# Antibody mutations at an interface with thiosulfate sulfurtransferase

The target is thiosulfate sulfurtransferase from an unclassified Oleiphilus.

Target sequence: MSYKCISVPQARSLMREKACSLVDIRDPASFASVNIEGSVHISNDNVQQYLSDMDKEKPLIVVCYHGNSSQGAAEFFASQGCREVYSLDGGFVEWQQGD

Starting antibody Fv: VH: QVQLVQSGAEVKKPGASVKVSCKASGYTFTSFYINWMRQAPGQGLEWMGWIKPENGETTYADKFQGRVTFTLDTSISTAYMELSRLRSDDTAVYYCARWPTNQFDYEDEKWGQGTLVTVSS VL: DVVMTQSPLSLPVTLGQPASISCRSSQSLVSSNGMNLLHWYLQKPGQSPQLLIYLGRFRHWGVPDRFSGSGSGTDFTLKISRVEAEDVGVYYCMQSLQDPLTFGQGTKLEIK

Predicted structure:
């Protein structure tokens, strides 16, 4: 299983066309301050429960600050059976610029 | 914008203690571990332990257990490392580093500039 | 403690040529989640260490693509496809699987 990188415009387009799962791996305070609506904060404490509860057939978009850490996390989710996994290029920082 | 600024160099005698400060700015201090490392002159890096600013929980490497104490002042976003009963082989550059609390976040790692502690008779 | 062993410890390289650094751990660095908890750092002269590669193969933000990491379990490699003058320094591997976190001895890269 492998992941793909997706640009912010591509991610916005995908989210308009399909129901997507969004996860955010930034620190708790950054997530609490501002995040993409509908995203779930993921940490060591809840990742196994999230995997147990999620729909692995839905597209999953993984968000970090700049799009680097989300690649490792996306690979992890793909290895856990998620069928369509994306790492958001530019991360939340770039996403926020398009608001 | 994220900065960790450490206190200045210190010269100590054997048997004394040293307290190094690490002032954090540009982020929410309680969201990240503070790790402490040291590097003796011409040598590699050695992990000393971490402190979790949200609750004060600490872990010390066995080598330093009983001689090192990590503390915080969250009101000024500052972490402290105190090493007691100094020996000449404690001469090193001491680093603090902000490390993320989850295994997925690697973009947030940031190190202080280092503090030289020289222990000499 | 997990022992991290690097080779070579000294690496003189001609500018523009490739470089390769090996890191071997005394036990598997694979977490319960299947991730390799092995990271590479560069310490440039007079500077603090900086993260280059995390989880064995992913580049940290801002790291040029001439740097690559590979390997799994106990055996890991850092490669530089074409060494530049700014790559001079000491390279460390580090494991984050278990406390105490441990570093390799370092590999000093120099331009010859």
């Amino acid at each position: 299983m492998s992941y793909k990188c997706i640009s912010v415009p591509q991610a916005r387009s995908l989210m308009r066309e399909k129901a997507c799962s969004l996860v955010d791996i930034r620190d708790p305070a950054s997530f609490a301050s501002v995040n993409i609506e509908g995203s779930v904060h993921i940490s060591n404490d809840n990742v196994q429960q999230y995997l147990s509860d999620m729909d692995k057939e839905k597209p999953l978009i993984v968000v970090c600050y700049h799009g680097n850490s989300s690649q490792g996390a996306a690979e992890f989710f793909a290895s856990q059976g998620c069928r369509e996994v994306y790492s958001l290029d530019g991360g939340f920082v770039e996403w926020q610029q398009g608001d | 914008q994220v900065q960790l600024v450490q206190s200045g160099a210190e010269v100590k005698k054997p048997g004394a203690s040293v307290k190094v400060s690490c002032k954090a700015s540009g982020y929410t201090f309680t969201s990240f571990y503070i790790n402490w490392m040291r590097q003796a002159p011409g040598q590699g890096l050695e992990w000393m332990g971490w402190i979790k600013p949200e609750n004060g929980e600490t872990t010390y490497a066995d080598k330093f257990q009983g001689r090192v104490t990590f503390t915080l002042d969250t009101s000024i976003s500052t972490a402290y490392m105190e090493l007691s009963r100094l020996r000449s082989d404690d001469t090193a550059v001491y680093y603090c580093a902000r490390w993320p609390t989850n295994q997925f976040d690697y973009e947030d790692e940031k190190w202080g500039q280092g503090t030289l502690v020289t222990v000499s008779s | 403690d997990v022992v991290m062993t690097q080779s070579p410890l000294s690496l003189p390289v001609t500018l523009g040529q490739p470089a390769s650094i090996s890191c071997r751990s005394s036990q598997s660095l694979v977490s319960s989640n299947g991730m390799n908890l092995l990271h590479w750092y560069l310490q440039k002269p007079g500077q603090s260490p900086q993260l280059l590669i995390y989880l064995g193969r992913f580049r940290h933000w801002g790291v040029p693509d001439r740097f690559s990491g590979s390997g799994s379990g106990t055996d890991f490699t850092l490669k530089i496809s074409r060494v530049e003058a700014e790559d001079v320094g000491v390279y460390y591997c580090m494991q984050s699987l278990q406390d105490p976190l441990t570093f390799g001895q370092g590999t000093k890269l120099e331009i010859k």

All structures and binding changes described here are computational predictions, and none has been checked by measurement.

## The heavy-chain loops

Trial 1. What does H:E107K do? (H: and L: mark the antibody's heavy and light chains, target residues have no prefix, and each chain is numbered sequentially.) The glutamate, in CDR-H3, lies against the target's C64–S69 loop and hydrogen-bonds to the backbone of Y65, H66, G67 and N68.

Result: The mutation is predicted to diminish binding sharply, and no reliable pose emerges. Backbone NH groups suit a carboxylate, and lysine probably cannot take its place because it cannot accept their hydrogen bonds.

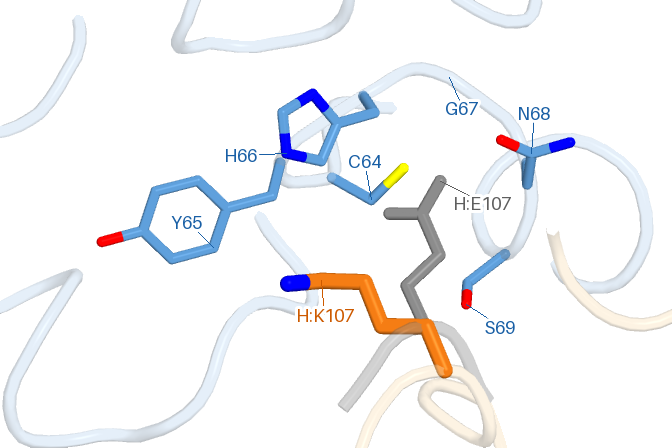
H:E107K beside target residues C64 to S69, with the old side chain gray, the new one orange and the target blue. These views use one predicted model apiece and draw its polar contacts as dashes; the discussion ignores those that don't recur across predictions.

Trial 2. H:T28, in CDR-H1, rests against A29. How does H:T28M fare?

Result: Predicted binding is essentially unchanged, and the mutation is not kept. Methionine also touches A29, and its extra length apparently finds nothing more to grip.

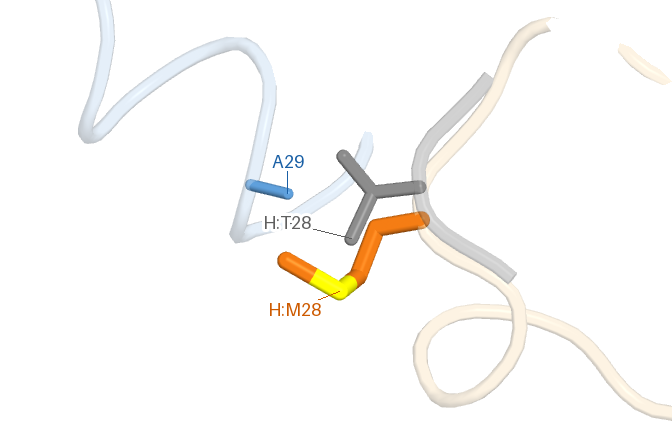
H:T28M beside target A29.

Trial 3. What follows from H:N102L, at a CDR-H3 asparagine that hydrogen-bonds to the backbone of I25?

Result: It is expected to reduce affinity greatly, and the antibody cannot be placed with confidence. Leucine is similar in size but has no amide, which suggests that the polar contact matters.

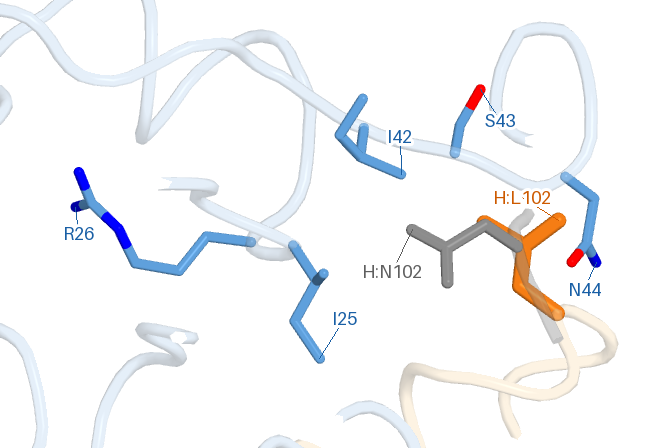
H:N102L with target I25, R26 and I42 to N44.

Trial 4. What about H:T28I/H:F104M/L:R59Y? H:T28 touches A29, H:F104 sits in a hydrophobic patch of I25, I42, V47, A73 and F76, and the backbone of L:R59 hydrogen-bonds to N68.

Result: The modelled interface deteriorates severely, leaving no dependable pose. Loss of the ring from the patch is a plausible cause, but none of these mutations is tested alone.

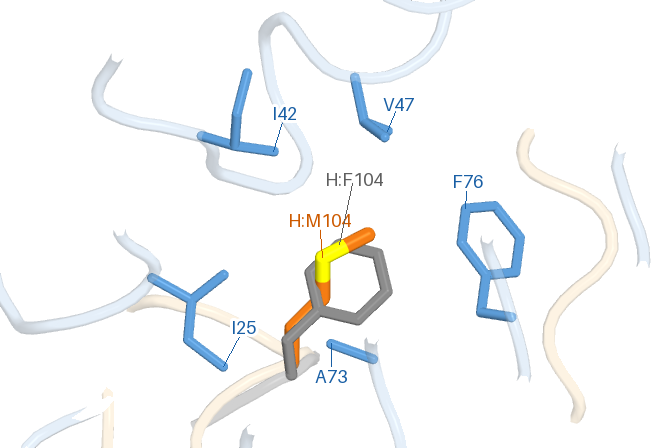
H:F104M among target I25, I42, V47, A73 and F76.

## CDR-L2 and CDR-H3 around the C64–S69 loop

Trial 5. In CDR-L2, L:F58 lies against Y3, Q71, G72 and E75, L:H60 grazes N68, and L:W61 contacts H66 and N68. What happens with L:F58M/L:H60L/L:W61M?

Result: The set is expected to hurt badly, and its binding geometry is uncertain. The flat rings may cover this surface better than aliphatic chains do, though their individual shares are unknown.

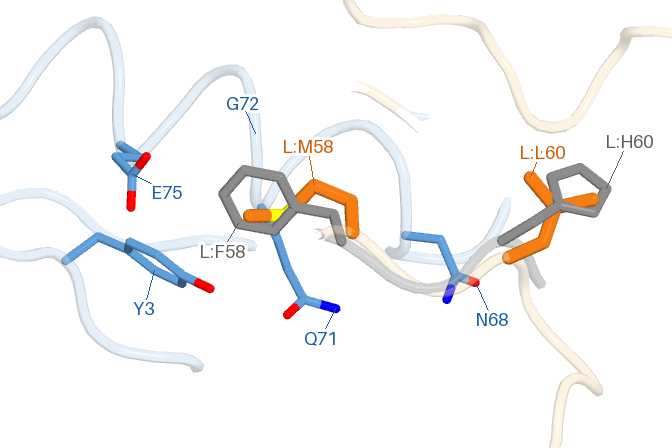
L:F58M/L:H60L laid onto the earlier pose, near target Y3, N68, Q71, G72 and E75.

Trial 6. What does H:E107R do in place of the glutamate that holds the backbone from Y65 to N68?

Result: Affinity is expected to fall, though less than with lysine. Arginine forms a salt bridge with D27, contacts and hydrogen-bonds to Y65, and keeps its own backbone bond to S69. H:D108 also no longer sits close to the like-charged D27. These gains apparently do not repay the lost bonds to the loop backbone.

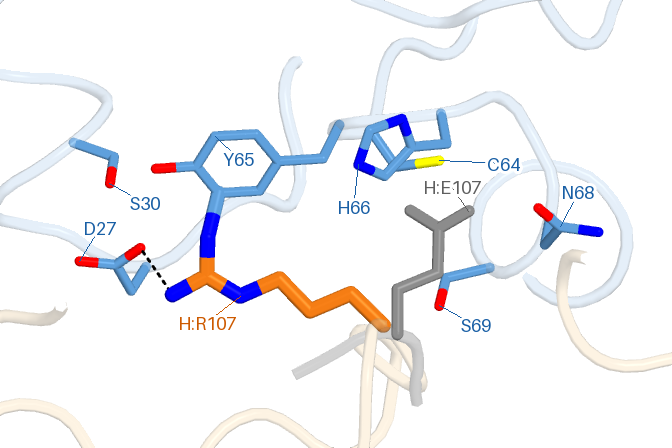
H:E107R with target D27, Y65, S69 and nearby residues.

Trial 7. How does H:E107R/L:Y54L/L:F58S compare? H:E107 holds the loop, the framework residue L:Y54 touches N68 and S69 and hydrogen-bonds to their backbone, and L:F58 covers Y3 and the helix at Q71, G72 and E75.

Result: Predicted binding diminishes steeply, with no trustworthy pose. The drop is larger than for H:E107R alone, so one or both light-chain aromatics probably contribute.

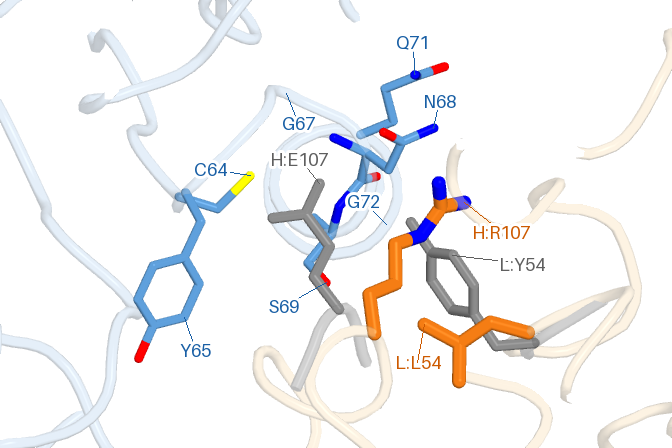
H:E107R/L:Y54L laid onto the earlier pose, near target Y65, N68, S69 and G72.

Trial 8. H:D105 only brushes I25, R26, D27, Y65 and S69, while H:E107 bonds to the loop and L:M35, in CDR-L1, rests on F76. What comes of H:D105M/H:E107N/L:M35Y?

Result: The modelled interface deteriorates greatly, and new contacts cannot be assigned. A shorter, neutral asparagine may hold the loop poorly, but the other mutations could also be responsible.

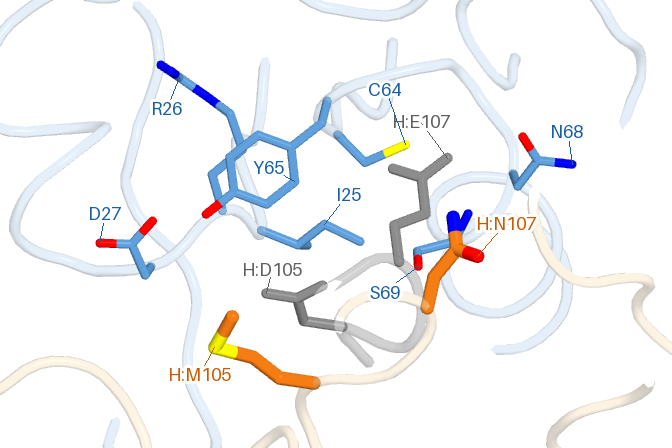
H:D105M/H:E107N laid onto the earlier pose, near target I25 to D27, Y65 and S69.

Trial 9. What is the effect of H:F32Y/H:E107D/L:M35F? The original residues contact D27, the C64–S69 loop and F76, respectively.

Result: The combination is expected to hurt. H:D107 hydrogen-bonds to H66 and S69 but misses the backbone of Y65, G67 and N68. H:Y32 only skims D27 and Y65, L:F35 still meets F76, and H:D108 loses both its Y65 contacts and its closeness to D27. Aspartate may have a suitable charge but too little reach, although this trial does not isolate it.

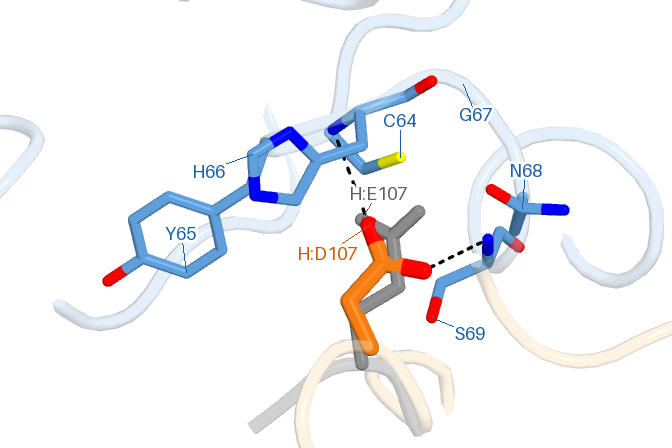
H:E107D beside target C64 to S69.

Trial 10. How does H:D105S/L:R57L/L:W61E fare? H:D105 has only glancing contacts, L:R57 forms a salt bridge with E75, and L:W61 lies on H66 and N68.

Result: A large reduction in affinity is expected, and the pose is unresolved. Losing the salt bridge, the tryptophan's broad surface or a loop-shaping role of H:D105 could each contribute.

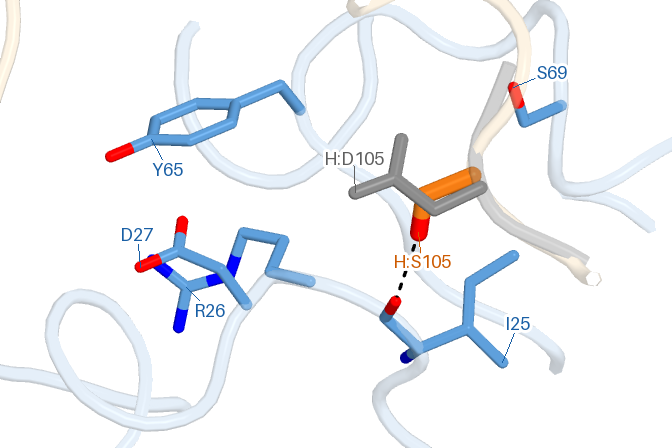
H:D105S with target I25, R26, D27, Y65 and S69.

## The hydrophobic patch, N68 and N44

Trial 11. What does H:F104V do where phenylalanine meets I25, I42, V47, A73 and F76?

Result: This mutation alone is predicted to diminish binding greatly, and no convincing pose is found. Being hydrophobic seems insufficient, since valine is probably too small to span the patch.

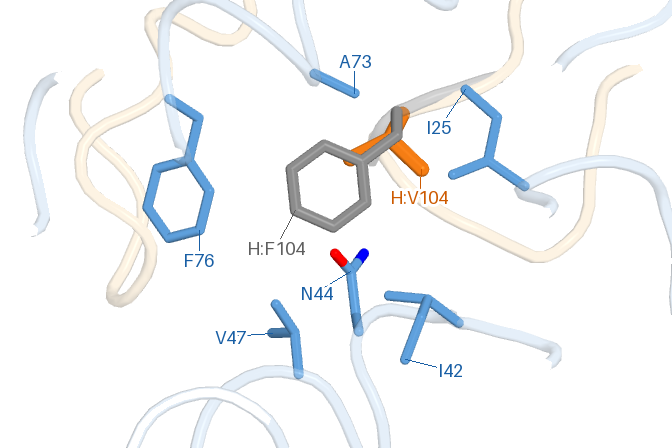
H:F104V among target I25, I42, N44, V47, A73 and F76.

Trial 12. L:R59, in CDR-L2, hydrogen-bonds to N68 through its backbone. What happens with L:R59W?

Result: It is predicted to boost binding, and the variant replaces the starting antibody as the best design so far. Tryptophan keeps the same backbone bond and adds no contact of its own, so its contacts do not explain the gain. L:R59W is carried forward.

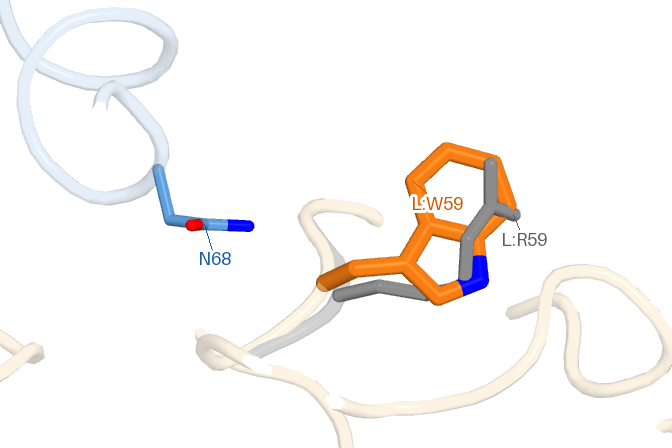
L:R59W beside target N68.

Trial 13. In the best design so far, H:Q103 lies against N44 and hydrogen-bonds to it through both backbone and side chain. What does H:Q103I do?

Result: The modelled interface deteriorates sharply, with no reliable placement. Isoleucine cannot make the side-chain bond, and its branching near the backbone may also disturb CDR-H3.

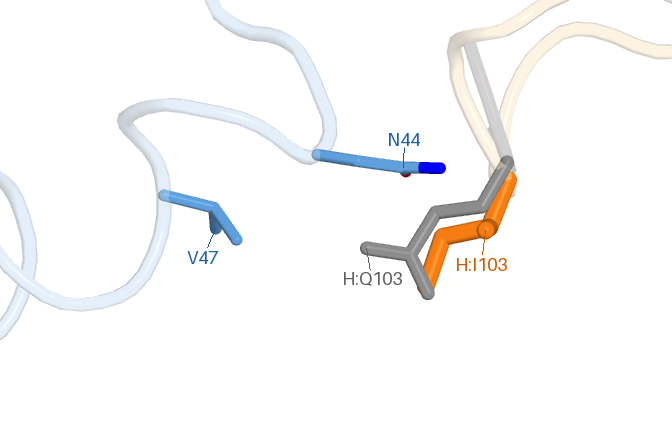
H:Q103I with target N44 and V47.

Trial 14. What about H:E107N/L:Y54F/L:R57Y? H:E107 holds the loop, L:Y54 now hydrogen-bonds to the backbone of N68 and G72, and L:R57 pairs with E75.

Result: Together they are expected to reduce affinity severely, and the complex is too uncertain to read. The carboxylate, hydroxyl and positive charge all made polar contacts, and any of these losses could matter.

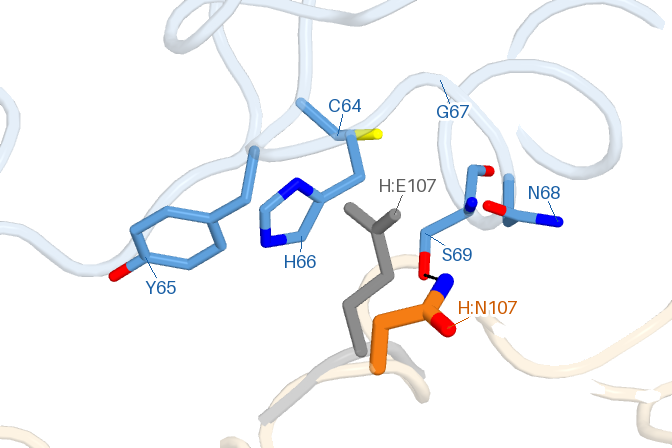
H:E107N beside target C64 to S69.

Trial 15. The backbone of H:T101 bonds to N44, H:F104 occupies the hydrophobic patch, and H:E107 binds the loop. How does H:T101Y/H:F104R/H:E107W compare?

Result: It is expected to hurt greatly, and no clear pose results. A charge in the nonpolar patch and a bulky ring at the polar loop are both likely mismatches, though their effects cannot be separated from that of H:T101Y.

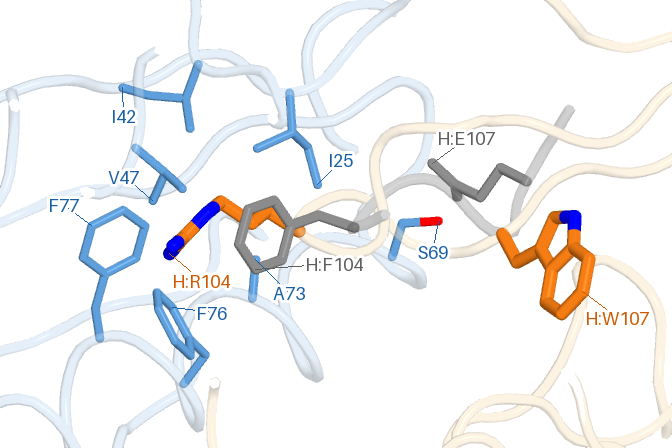
H:F104R/H:E107W laid onto the earlier pose, near target I25, I42, V47, S69 and F76.

## Around D27 and the Q71–E75 helix

Trial 16. What follows from H:S31G/H:T101L/L:L55I? H:S31 rests on D27, H:T101 makes its backbone bond to N44, and L:L55 lightly contacts G72.

Result: Predicted binding diminishes markedly, without a dependable pose. These modest contacts do not readily explain so large a loss, and altered loop shapes are one possibility.

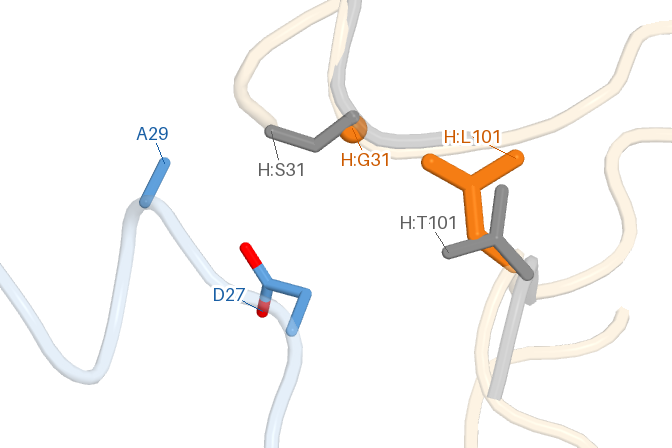
H:S31G/H:T101L with target D27 and A29.

Trial 17. H:F32 touches D27, H:N102 now hydrogen-bonds to the backbone of both I25 and I42, and L:F58 covers Y3 and the helix. What does H:F32L/H:N102D/L:F58R do?

Result: The modelled interface deteriorates badly, and the antibody's position is uncertain. Aspartate, like leucine in trial 3, lacks asparagine's hydrogen-bond donor, which may explain part of the loss. Removing the aromatic rings may add to it.

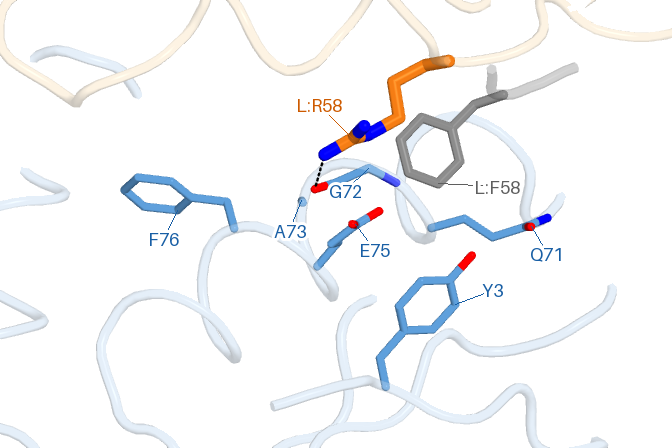
L:F58R with target Y3, Q71, G72, E75 and nearby residues.

Trial 18. What is the effect of H:D108T/L:S31N/L:H60N? H:D108 contacts and hydrogen-bonds to Y65 and lies near D27, which is also negative. L:S31 has no steady target contact, and L:H60 grazes N68.

Result: The set is expected to enhance affinity greatly and becomes the best design so far. H:T108 still rests on Y65, without the hydrogen bond or the like-charge pairing. H:E107 gains hydrogen bonds to the backbone and side chain of S69 while losing its bond to the Y65 backbone. L:N31 makes no steady contact, and L:N60 only brushes N68. Relief of repulsion and a resettled H:E107 are plausible reasons, but no mutation here is tested alone.

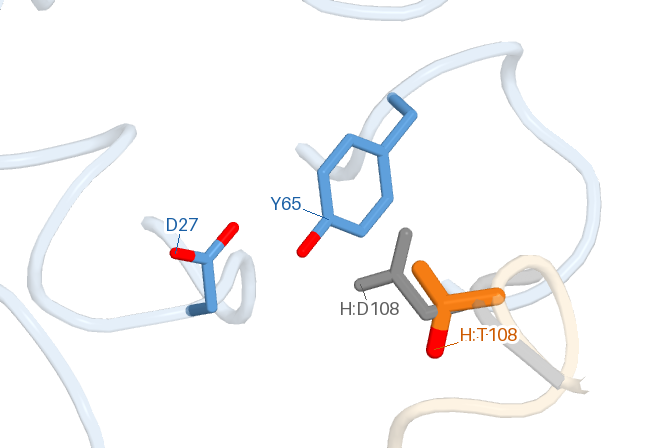
H:D108T with target D27 and Y65.

## The whole interface

The best design overall carries H:D108T/L:S31N/L:R59W/L:H60N and is predicted to bind far better than the starting antibody.

Final sequence: VH: QVQLVQSGAEVKKPGASVKVSCKASGYTFTSFYINWMRQAPGQGLEWMGWIKPENGETTYADKFQGRVTFTLDTSISTAYMELSRLRSDDTAVYYCARWPTNQFDYETEKWGQGTLVTVSS VL: DVVMTQSPLSLPVTLGQPASISCRSSQSLVNSNGMNLLHWYLQKPGQSPQLLIYLGRFWNWGVPDRFSGSGSGTDFTLKISRVEAEDVGVYYCMQSLQDPLTFGQGTKLEIK

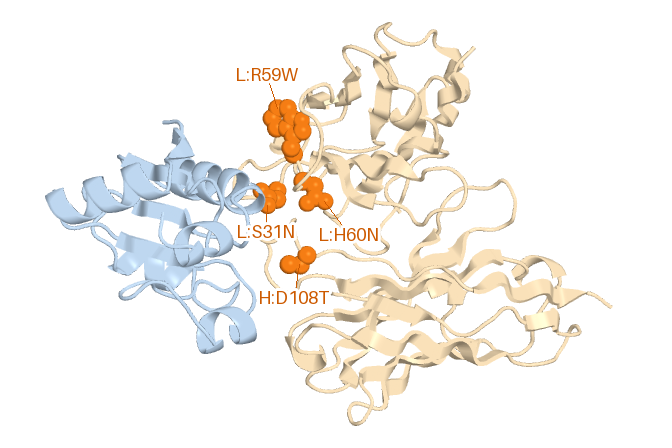
The final complex, with the target pale blue, the antibody pale orange and the side chains that differ from the start as orange spheres.

What does this target want from a binder? The predictions favor an interface carried by CDR-H3. Single mutations support a glutamate at H:107 for the C64–S69 loop, a large aromatic at H:104 for the hydrophobic patch, and amide side chains at H:102 and H:103 for the I25 and I42 backbone and for N44.

On the light chain, the predictions favor tryptophan over arginine at L:59, for unclear reasons. They also suggest keeping the aromatics L:Y54, L:F58 and L:W61, keeping the positive L:R57 opposite E75, and placing a small neutral residue at H:108 near D27, though this evidence comes only from combined mutations.

The predictions argue against a positive charge at H:107, a small side chain at H:104, and aliphatic replacements at H:102 or H:103. At H:28, methionine is tolerated but brings no predicted gain.